The starting design was a 121-residue nanobody with no well-defined seat on its target, an HK97 gp10 family phage protein from Ilumatobacter (possibly a single domain of it). The two chains could not be placed together with any confidence. All structures and changes in binding described here came from a computational model that assessed predicted interfaces, and none was measured.

Target sequence: MKLLFTHFVDSLPADIEANLARAVVTGLDAATELVADGRNETHTSAIDSGLRVNQGLTSLNGAEVRVSGTDRFSTLEISVPWSEPDTGTSKLWAATRFASVVADEVRLAA

Starting nanobody: QVQLQESGGGLVQAGGSLRLSCTYSGQTSGIIAMGWFRQAPGKERETVATITNEGDVTQYADAVKGRFTISRDNAKDTVYLEMNSLKPEDTAVYYCASLTKWGRSRFGDNWGQGTQVTVSS

Predicted starting complex, target first:
Amino acid sequence: MKLLFTHFVDSLPADIEANLARAVVTGLDAATELVADGRNETHTSAIDSGLRVNQGLTSLNGAEVRVSGTDRFSTLEISVPWSEPDTGTSKLWAATRFASVVADEVRLAA
Amino acid sequence: QVQLQESGGGLVQAGGSLRLSCTYSGQTSGIIAMGWFRQAPGKERETVATITNEGDVTQYADAVKGRFTISRDNAKDTVYLEMNSLKPEDTAVYYCASLTKWGRSRFGDNWGQGTQVTVSS
Repeated sequence: MKLLFTHFVDSLPADIEANLARAVVTGLDAATELVADGRNETHTSAIDSGLRVNQGLTSLNGAEVRVSGTDRFSTLEISVPWSEPDTGTSKLWAATRFASVVADEVRLAA
Repeated sequence: QVQLQESGGGLVQAGGSLRLSCTYSGQTSGIIAMGWFRQAPGKERETVATITNEGDVTQYADAVKGRFTISRDNAKDTVYLEMNSLKPEDTAVYYCASLTKWGRSRFGDNWGQGTQVTVSS
């Protein structure tokens, strides 16, 4: 099971992998105060059309950020692994803030 | 500050329906999501449903999927929870809450006072 967030962006930055990695760091920082997790060093890995978050906040480990579309119209899709019993309010809202902040950072970098 | 006001709670028979409303006001331009949460006596507060302001992404607790619907009316600054096929285990105080990008406080600067929903068998 996963939480899925879809954001439209007008354009993508030229170096998408580097810009996604920076956006992920900012998103994890913004989500930190919504969970009891400790903030660890961010580690990501490349995936098809995006990045996977391997480390940074335990509640968001396994999150994936993917892009699709043209350089004029693109979809940013953020997925966060969601399993029972992870139904606590803080984890859901951390994922929501993470996704919104990542989307904003991608828009600003374009 | 964001002010949240819930309404629409009450007593209803099992199998019945109820619609909750949450009106938000104040410094609302930073809101990125709204949600409904509930707390029954002796239990921890739990998520019921959330909706994002961008993309209208909704999420539901498993216990309410197919019975409850969250929606938003941006023109009225209001979020709704339509509750159908109500069960006695849905009895709780229901809270509306909002999420912002800019608030880095870990305390809930975005919660209403709650509205009681009681479902009789």

Residues are numbered sequentially along each chain, not by an antibody numbering scheme. Each step made one mutation in the working design, the best-ranked nanobody up to that point, and was judged against it.

The first step changed the binder's Ile32 to Leu in CDR1, and the predicted effect was neutral. These side chains are hydrophobic isomers that differ only in where they branch. Neither version had a reliable placement on the target, so there were no contacts to compare, and the starting sequence remained the working design.

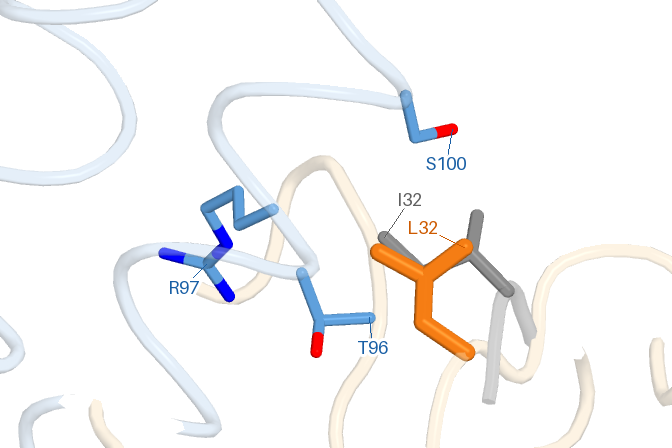
Ile32 to Leu near the target's Thr96, Arg97 and Ser100, with the old side chain in gray, the new one in orange and target residues in blue. Dashes in these pictures mark polar contacts in a single prediction; only those that persist from model to model count as bonds in the text.

Next, the binder's Ser105 to Gly, in CDR3, ranked worse. Glycine removes a hydroxyl and gives the backbone more freedom, which can make a loop costlier to order on binding. That was only a possible explanation, because the complex was uncertain with either residue. Ser105 stayed.

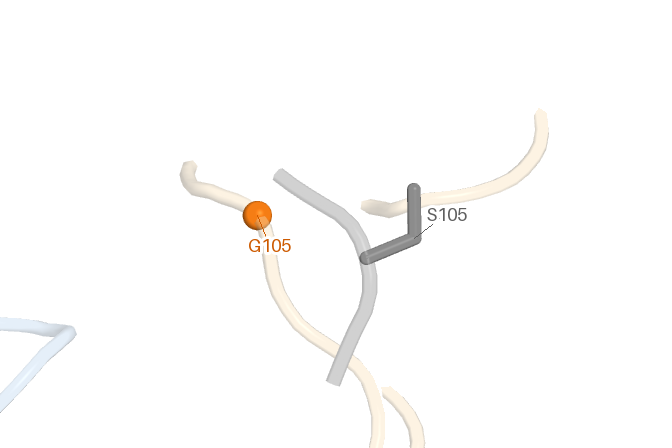
Ser105 to Gly, with the old binder laid onto the new pose and no target residue close enough to be drawn.

Changing the binder's Gly35 to Asn, at the end of CDR1, was predicted to be deleterious. The mutation put a polar amide where there had been no side chain. The binding mode was unresolved both before and after, so contacts could not account for the loss, and the mutation was dropped.

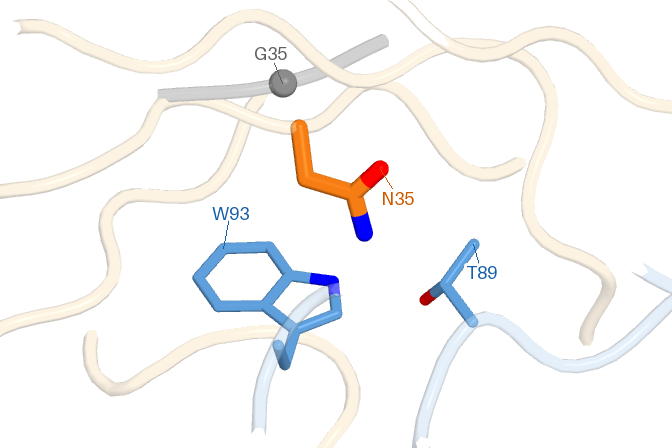
Gly35 to Asn, shown with the target's Thr89 and Trp93.

With the binder's Lys101 changed to Asn in CDR3, predicted affinity was higher. The lysine version had no dependable pose, whereas this one settled onto the target with Asn101 hydrogen bonded to Asp104, a helix residue. Lysine might seem the natural partner for an aspartate, but it is long and flexible, and a short amide may have been better suited to the distance available. The Asn101 variant became the working design.

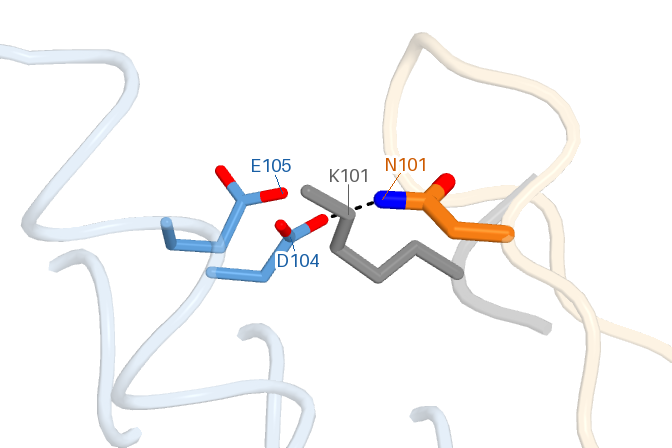
Lys101 to Asn beside the target's Asp104 and Glu105, with the old binder laid onto the new pose.

In CDR2, the binder's Glu54 to Ile ranked far worse. The glutamate had hydrogen bonded to the target's His7, on a strand, and had both packed against and formed a salt bridge with the target's Arg107, on a helix. Isoleucine can supply neither the charge nor the hydrogen bond, and the variant could no longer be positioned confidently. This suggested that the carboxylate was an important anchor, and Glu54 was retained.

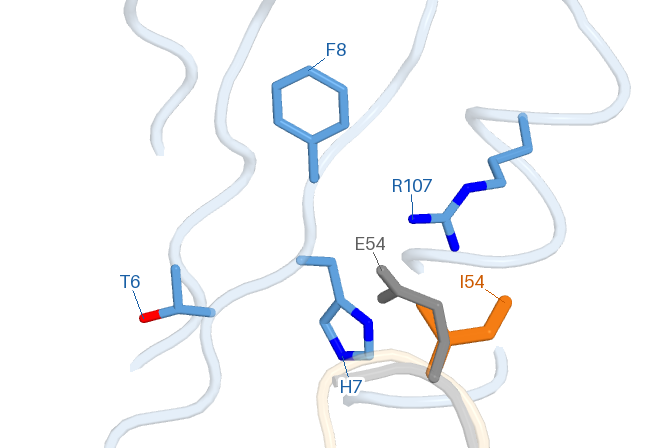
Glu54 to Ile near the target's His7 and Arg107, with the variant laid onto the earlier design's pose.

The binder's Phe107 to His, in CDR3, had a strongly negative predicted effect. The phenyl ring had rested on the target's Thr26, Ala30 and Val101, a patch of small, largely nonpolar helix side chains. With histidine, the docking became uncertain. Its ring is smaller and more polar, and it probably covered that surface less well. The working design was unchanged.

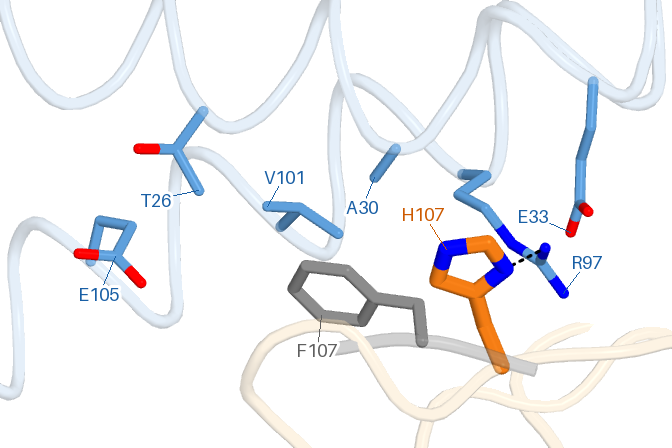
Phe107 to His, shown with target residues including Thr26, Ala30 and Val101.

At the same binder position, Phe107 to Tyr had a strongly positive predicted effect. Tyrosine kept the packing on the target's Thr26 and Val101 and gave up that on Ala30. It also packed against the target's Asp104 and Glu105 and hydrogen bonded to both. Elsewhere, the binder's Ile32 gained packing on the target's Asp104, and the binder's Ser105 gained a hydrogen bond to the target's Glu105.

The likely reason was that this site has a nonpolar floor and an acidic rim. Tyrosine offers the same six-membered ring as phenylalanine for the floor and adds a hydroxyl for the rim. Tyr107 joined Asn101 in the working design.

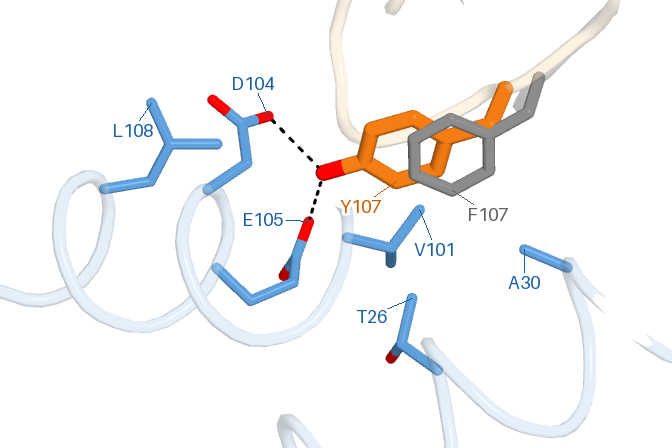
Phe107 to Tyr among the target's Thr26, Ala30, Val101, Asp104 and Glu105.

Predicted affinity was much lower when the binder's Ser98 was changed to Tyr at the base of CDR3. Serine had only grazed the target's Trp93, and the far larger tyrosine made no better contact with it. Instead, the pose shifted. The binder's Ile32 lost its packing on the target's Val101 and Asp104 and moved against Arg97, while the binder's framework Thr47 came away from the target's Leu92. The binder's Glu54 gained packing and a hydrogen bond with the target's His7, but this evidently did not compensate. The ring seemed to have disturbed the overall fit, and Ser98 was kept.

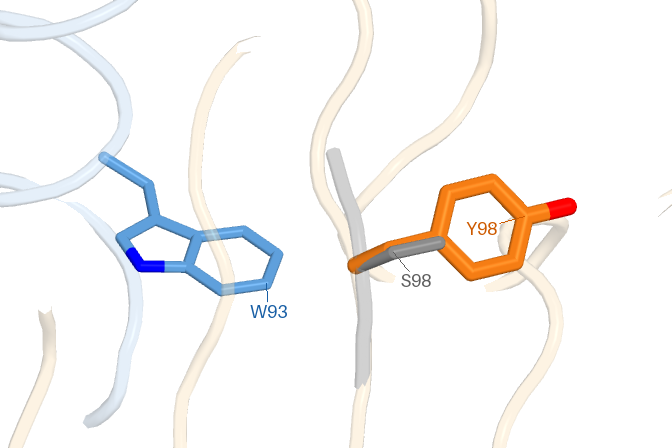
Ser98 to Tyr next to the target's Trp93, with the old binder laid onto the new pose.

The binder's Met34 to Tyr, in CDR1, was predicted to be strongly deleterious. Methionine had made only marginal contact with the target's Trp93, too little to explain why the tyrosine variant lacked a trustworthy pose. In antibody domains this residue usually points inward and supports CDR1, so a rigid, bulky ring may have disrupted the loop from beneath. The methionine stayed.

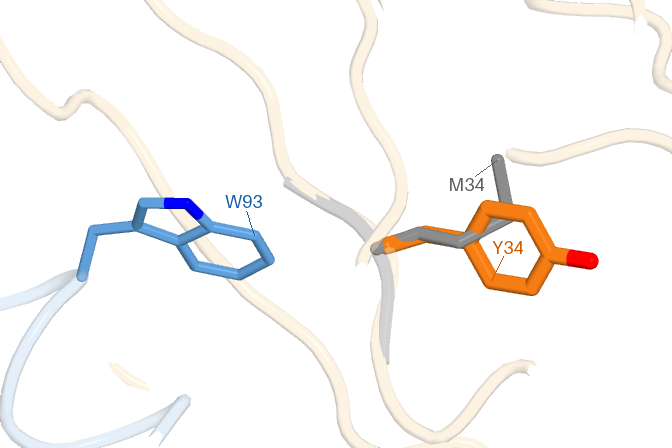
Met34 to Tyr near the target's Trp93, with the variant laid onto the earlier design's pose.

The binder's Gly35 to Asn was then tried again, now alongside Asn101 and Tyr107, and it ranked far worse. Glycine had lain just within reach of the target's Trp93, and with asparagine no clear binding mode emerged. One reading, consistent with both attempts, was that the absence of a side chain left room that the tryptophan or the nanobody's own neighboring residues needed. Gly35 was left in place.

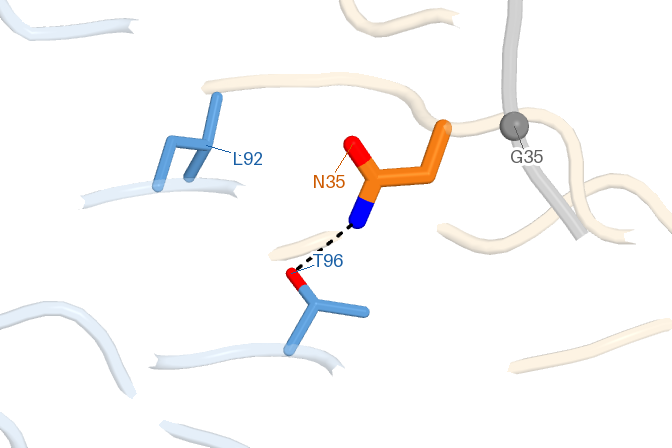
Gly35 to Asn, shown with the target's Leu92 and Thr96.

For the binder's Gly108 to Tyr, in CDR3, the predicted effect was strongly negative. The glycine had merely brushed the target's Arg97. A tyrosine ring can stack on an arginine, but here the complex lost its defined placement. Gly108 directly follows the binder's Tyr107, and it may have allowed a backbone shape or a close approach that a large residue could not. The mutation was discarded.

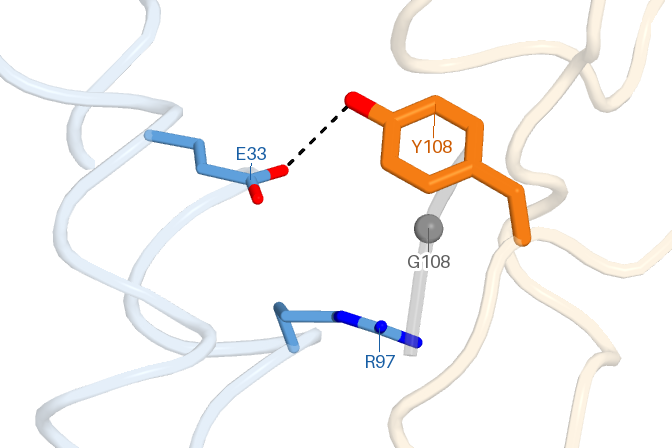
Gly108 to Tyr near the target's Glu33 and Arg97.

The binder's Ile32 to Leu, revisited in the current working design, was again predicted to be neutral. This time the contacts could be read. Isoleucine had packed on the target's Ser100, Val101 and Asp104, and leucine kept Ser100 and Asp104 while losing Val101. The position appeared to accept either branching pattern in an aliphatic side chain of this size. With nothing gained, Ile32 remained.

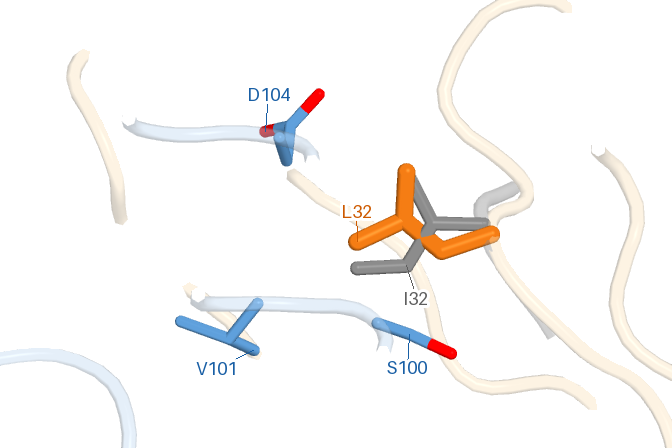
Ile32 to Leu against the target's Ser100, Val101 and Asp104.

Changing the binder's Tyr107 to Lys gave a much lower predicted affinity. Tyrosine had combined packing on the target's Thr26 and Val101 with packing and hydrogen bonds at Asp104 and Glu105. A positive charge might have been expected to suit those acids, yet the lysine variant could not be docked with confidence. Charge apparently could not replace a flat ring that covered the nonpolar surface and held its polar tip in position. Tyr107 was retained.

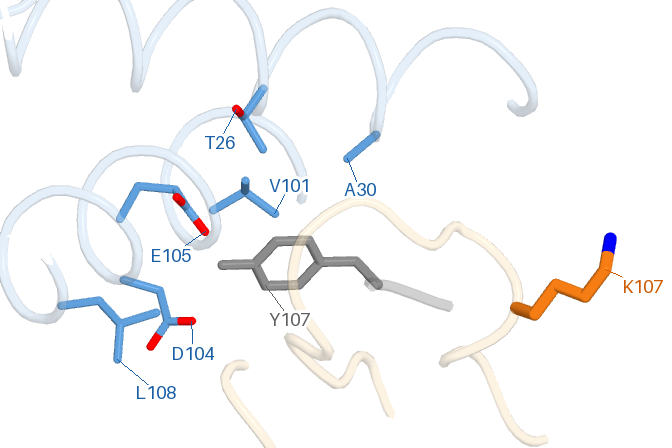
Tyr107 to Lys near the target's Thr26, Val101, Asp104 and Glu105, with the variant laid onto the earlier design's pose.

The binder's Asn101 to Ile ranked far worse. The hydrogen bond to the target's Asp104 disappeared, and isoleucine was left scarcely touching that residue. The loss also spread: the binder's Ile32 no longer packed on Asp104, and the binder's Tyr107 lost its packing on the target's Thr26 and Asp104. Taken with the original lysine, this suggested that position 101 needed a short polar side chain, whose hydrogen bond also helped to seat its neighbors. Asn101 stayed in the working design.

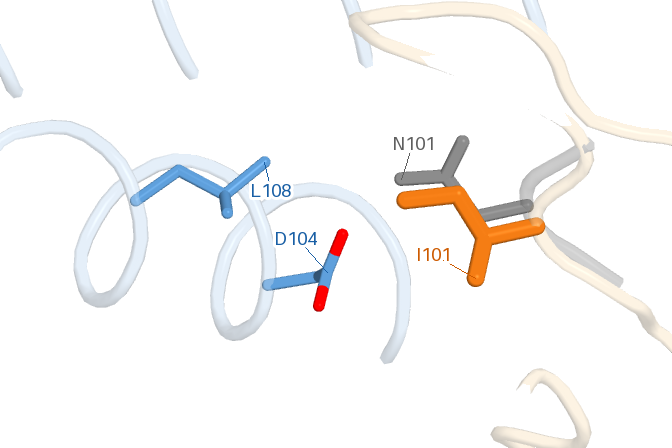
Asn101 to Ile beside the target's Asp104 and Leu108.

The binder's Tyr107 to Leu was predicted to be strongly deleterious. Leucine is hydrophobic, but it is shorter than tyrosine, is not flat and has no hydroxyl for the target's Asp104 and Glu105. No credible pose was found for it. Across the residues tried here, the site seemed to favor a six-membered aromatic ring, preferably one with a hydroxyl, and the tyrosine was kept.

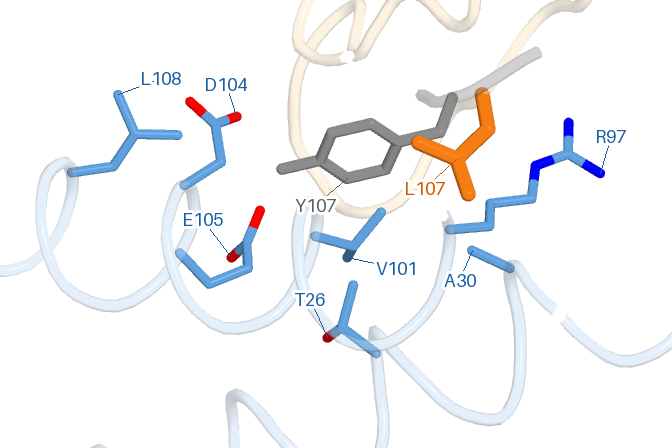
Tyr107 to Leu near the target's Thr26, Val101, Asp104 and Glu105, with the variant laid onto the earlier design's pose.

With the binder's Leu99 changed to Tyr in CDR3, predicted affinity was much lower. Leucine had packed against the target's Trp93 and Arg97, which lie a helical turn apart, and the tyrosine variant had no settled position on the target. The leucine probably fitted a space that a longer, rigid ring overfilled. The mutation was not carried forward.

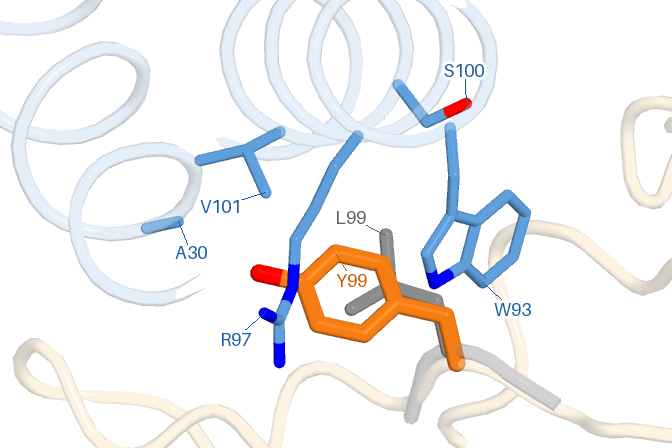
Leu99 to Tyr near the target's Trp93, Arg97 and Val101, with the variant laid onto the earlier design's pose.

The best design overall therefore carried two mutations, both in CDR3: Lys101 to Asn and Phe107 to Tyr. It ranked far better than the start, although its predicted interface was only moderately confident.

Final nanobody: QVQLQESGGGLVQAGGSLRLSCTYSGQTSGIIAMGWFRQAPGKERETVATITNEGDVTQYADAVKGRFTISRDNAKDTVYLEMNSLKPEDTAVYYCASLTNWGRSRYGDNWGQGTQVTVSS

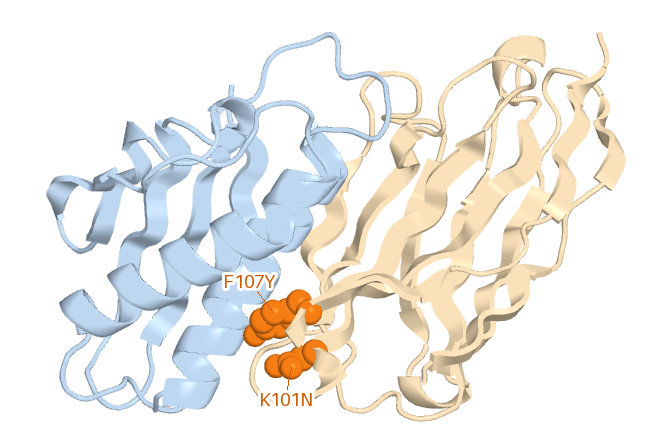
The whole final complex, with the target in pale blue, the binder in pale orange and the side chains that differ from the start as orange spheres.

The predictions favored a binder lying along the target's helix from Leu92 to Arg107, with polar anchors near its acidic end. The binder positions with the clearest support were Tyr107, with its ring on the target's Thr26 and Val101 and hydrogen bonds to Asp104 and Glu105; Asn101, a short amide for the target's Asp104; and Glu54, a carboxylate for the target's Arg107. Medium aliphatic side chains suited binder position 99, against the target's Trp93 and Arg97, and position 32, against Ser100 and Asp104. The binder's Ser105 added a hydrogen bond to the target's Glu105, though it was only mutated before that contact appeared.

Other modelled contacts were never tested by mutation. The binder's Ala33, Phe37, Thr50 and Asp109 surrounded the target's Trp93, with Asp109 hydrogen bonding to it and forming a salt bridge with Arg97, and Thr50 hydrogen bonding to Thr96. The binder's Thr47 packed on the target's Leu92, while its Thr52, Val57 and Gln59 covered the target's strand from Leu3 to His7. The binder's Asp62 sat close to the like charge of the target's Glu84, a possible weak point.

The predictions argued against larger residues at binder positions 34, 35, 98 and 99, all close to the target's Trp93, and at 108, beside its Arg97. They also disfavored hydrophobic replacements for the polar anchors at 54 and 101, histidine or leucine at 107, and lysine at 101 or 107 despite the nearby acids. What they favored was a close fit around the tryptophan, a carboxylate for the target's Arg107, and neutral hydrogen-bond donors of the right length for its Asp104 and Glu105.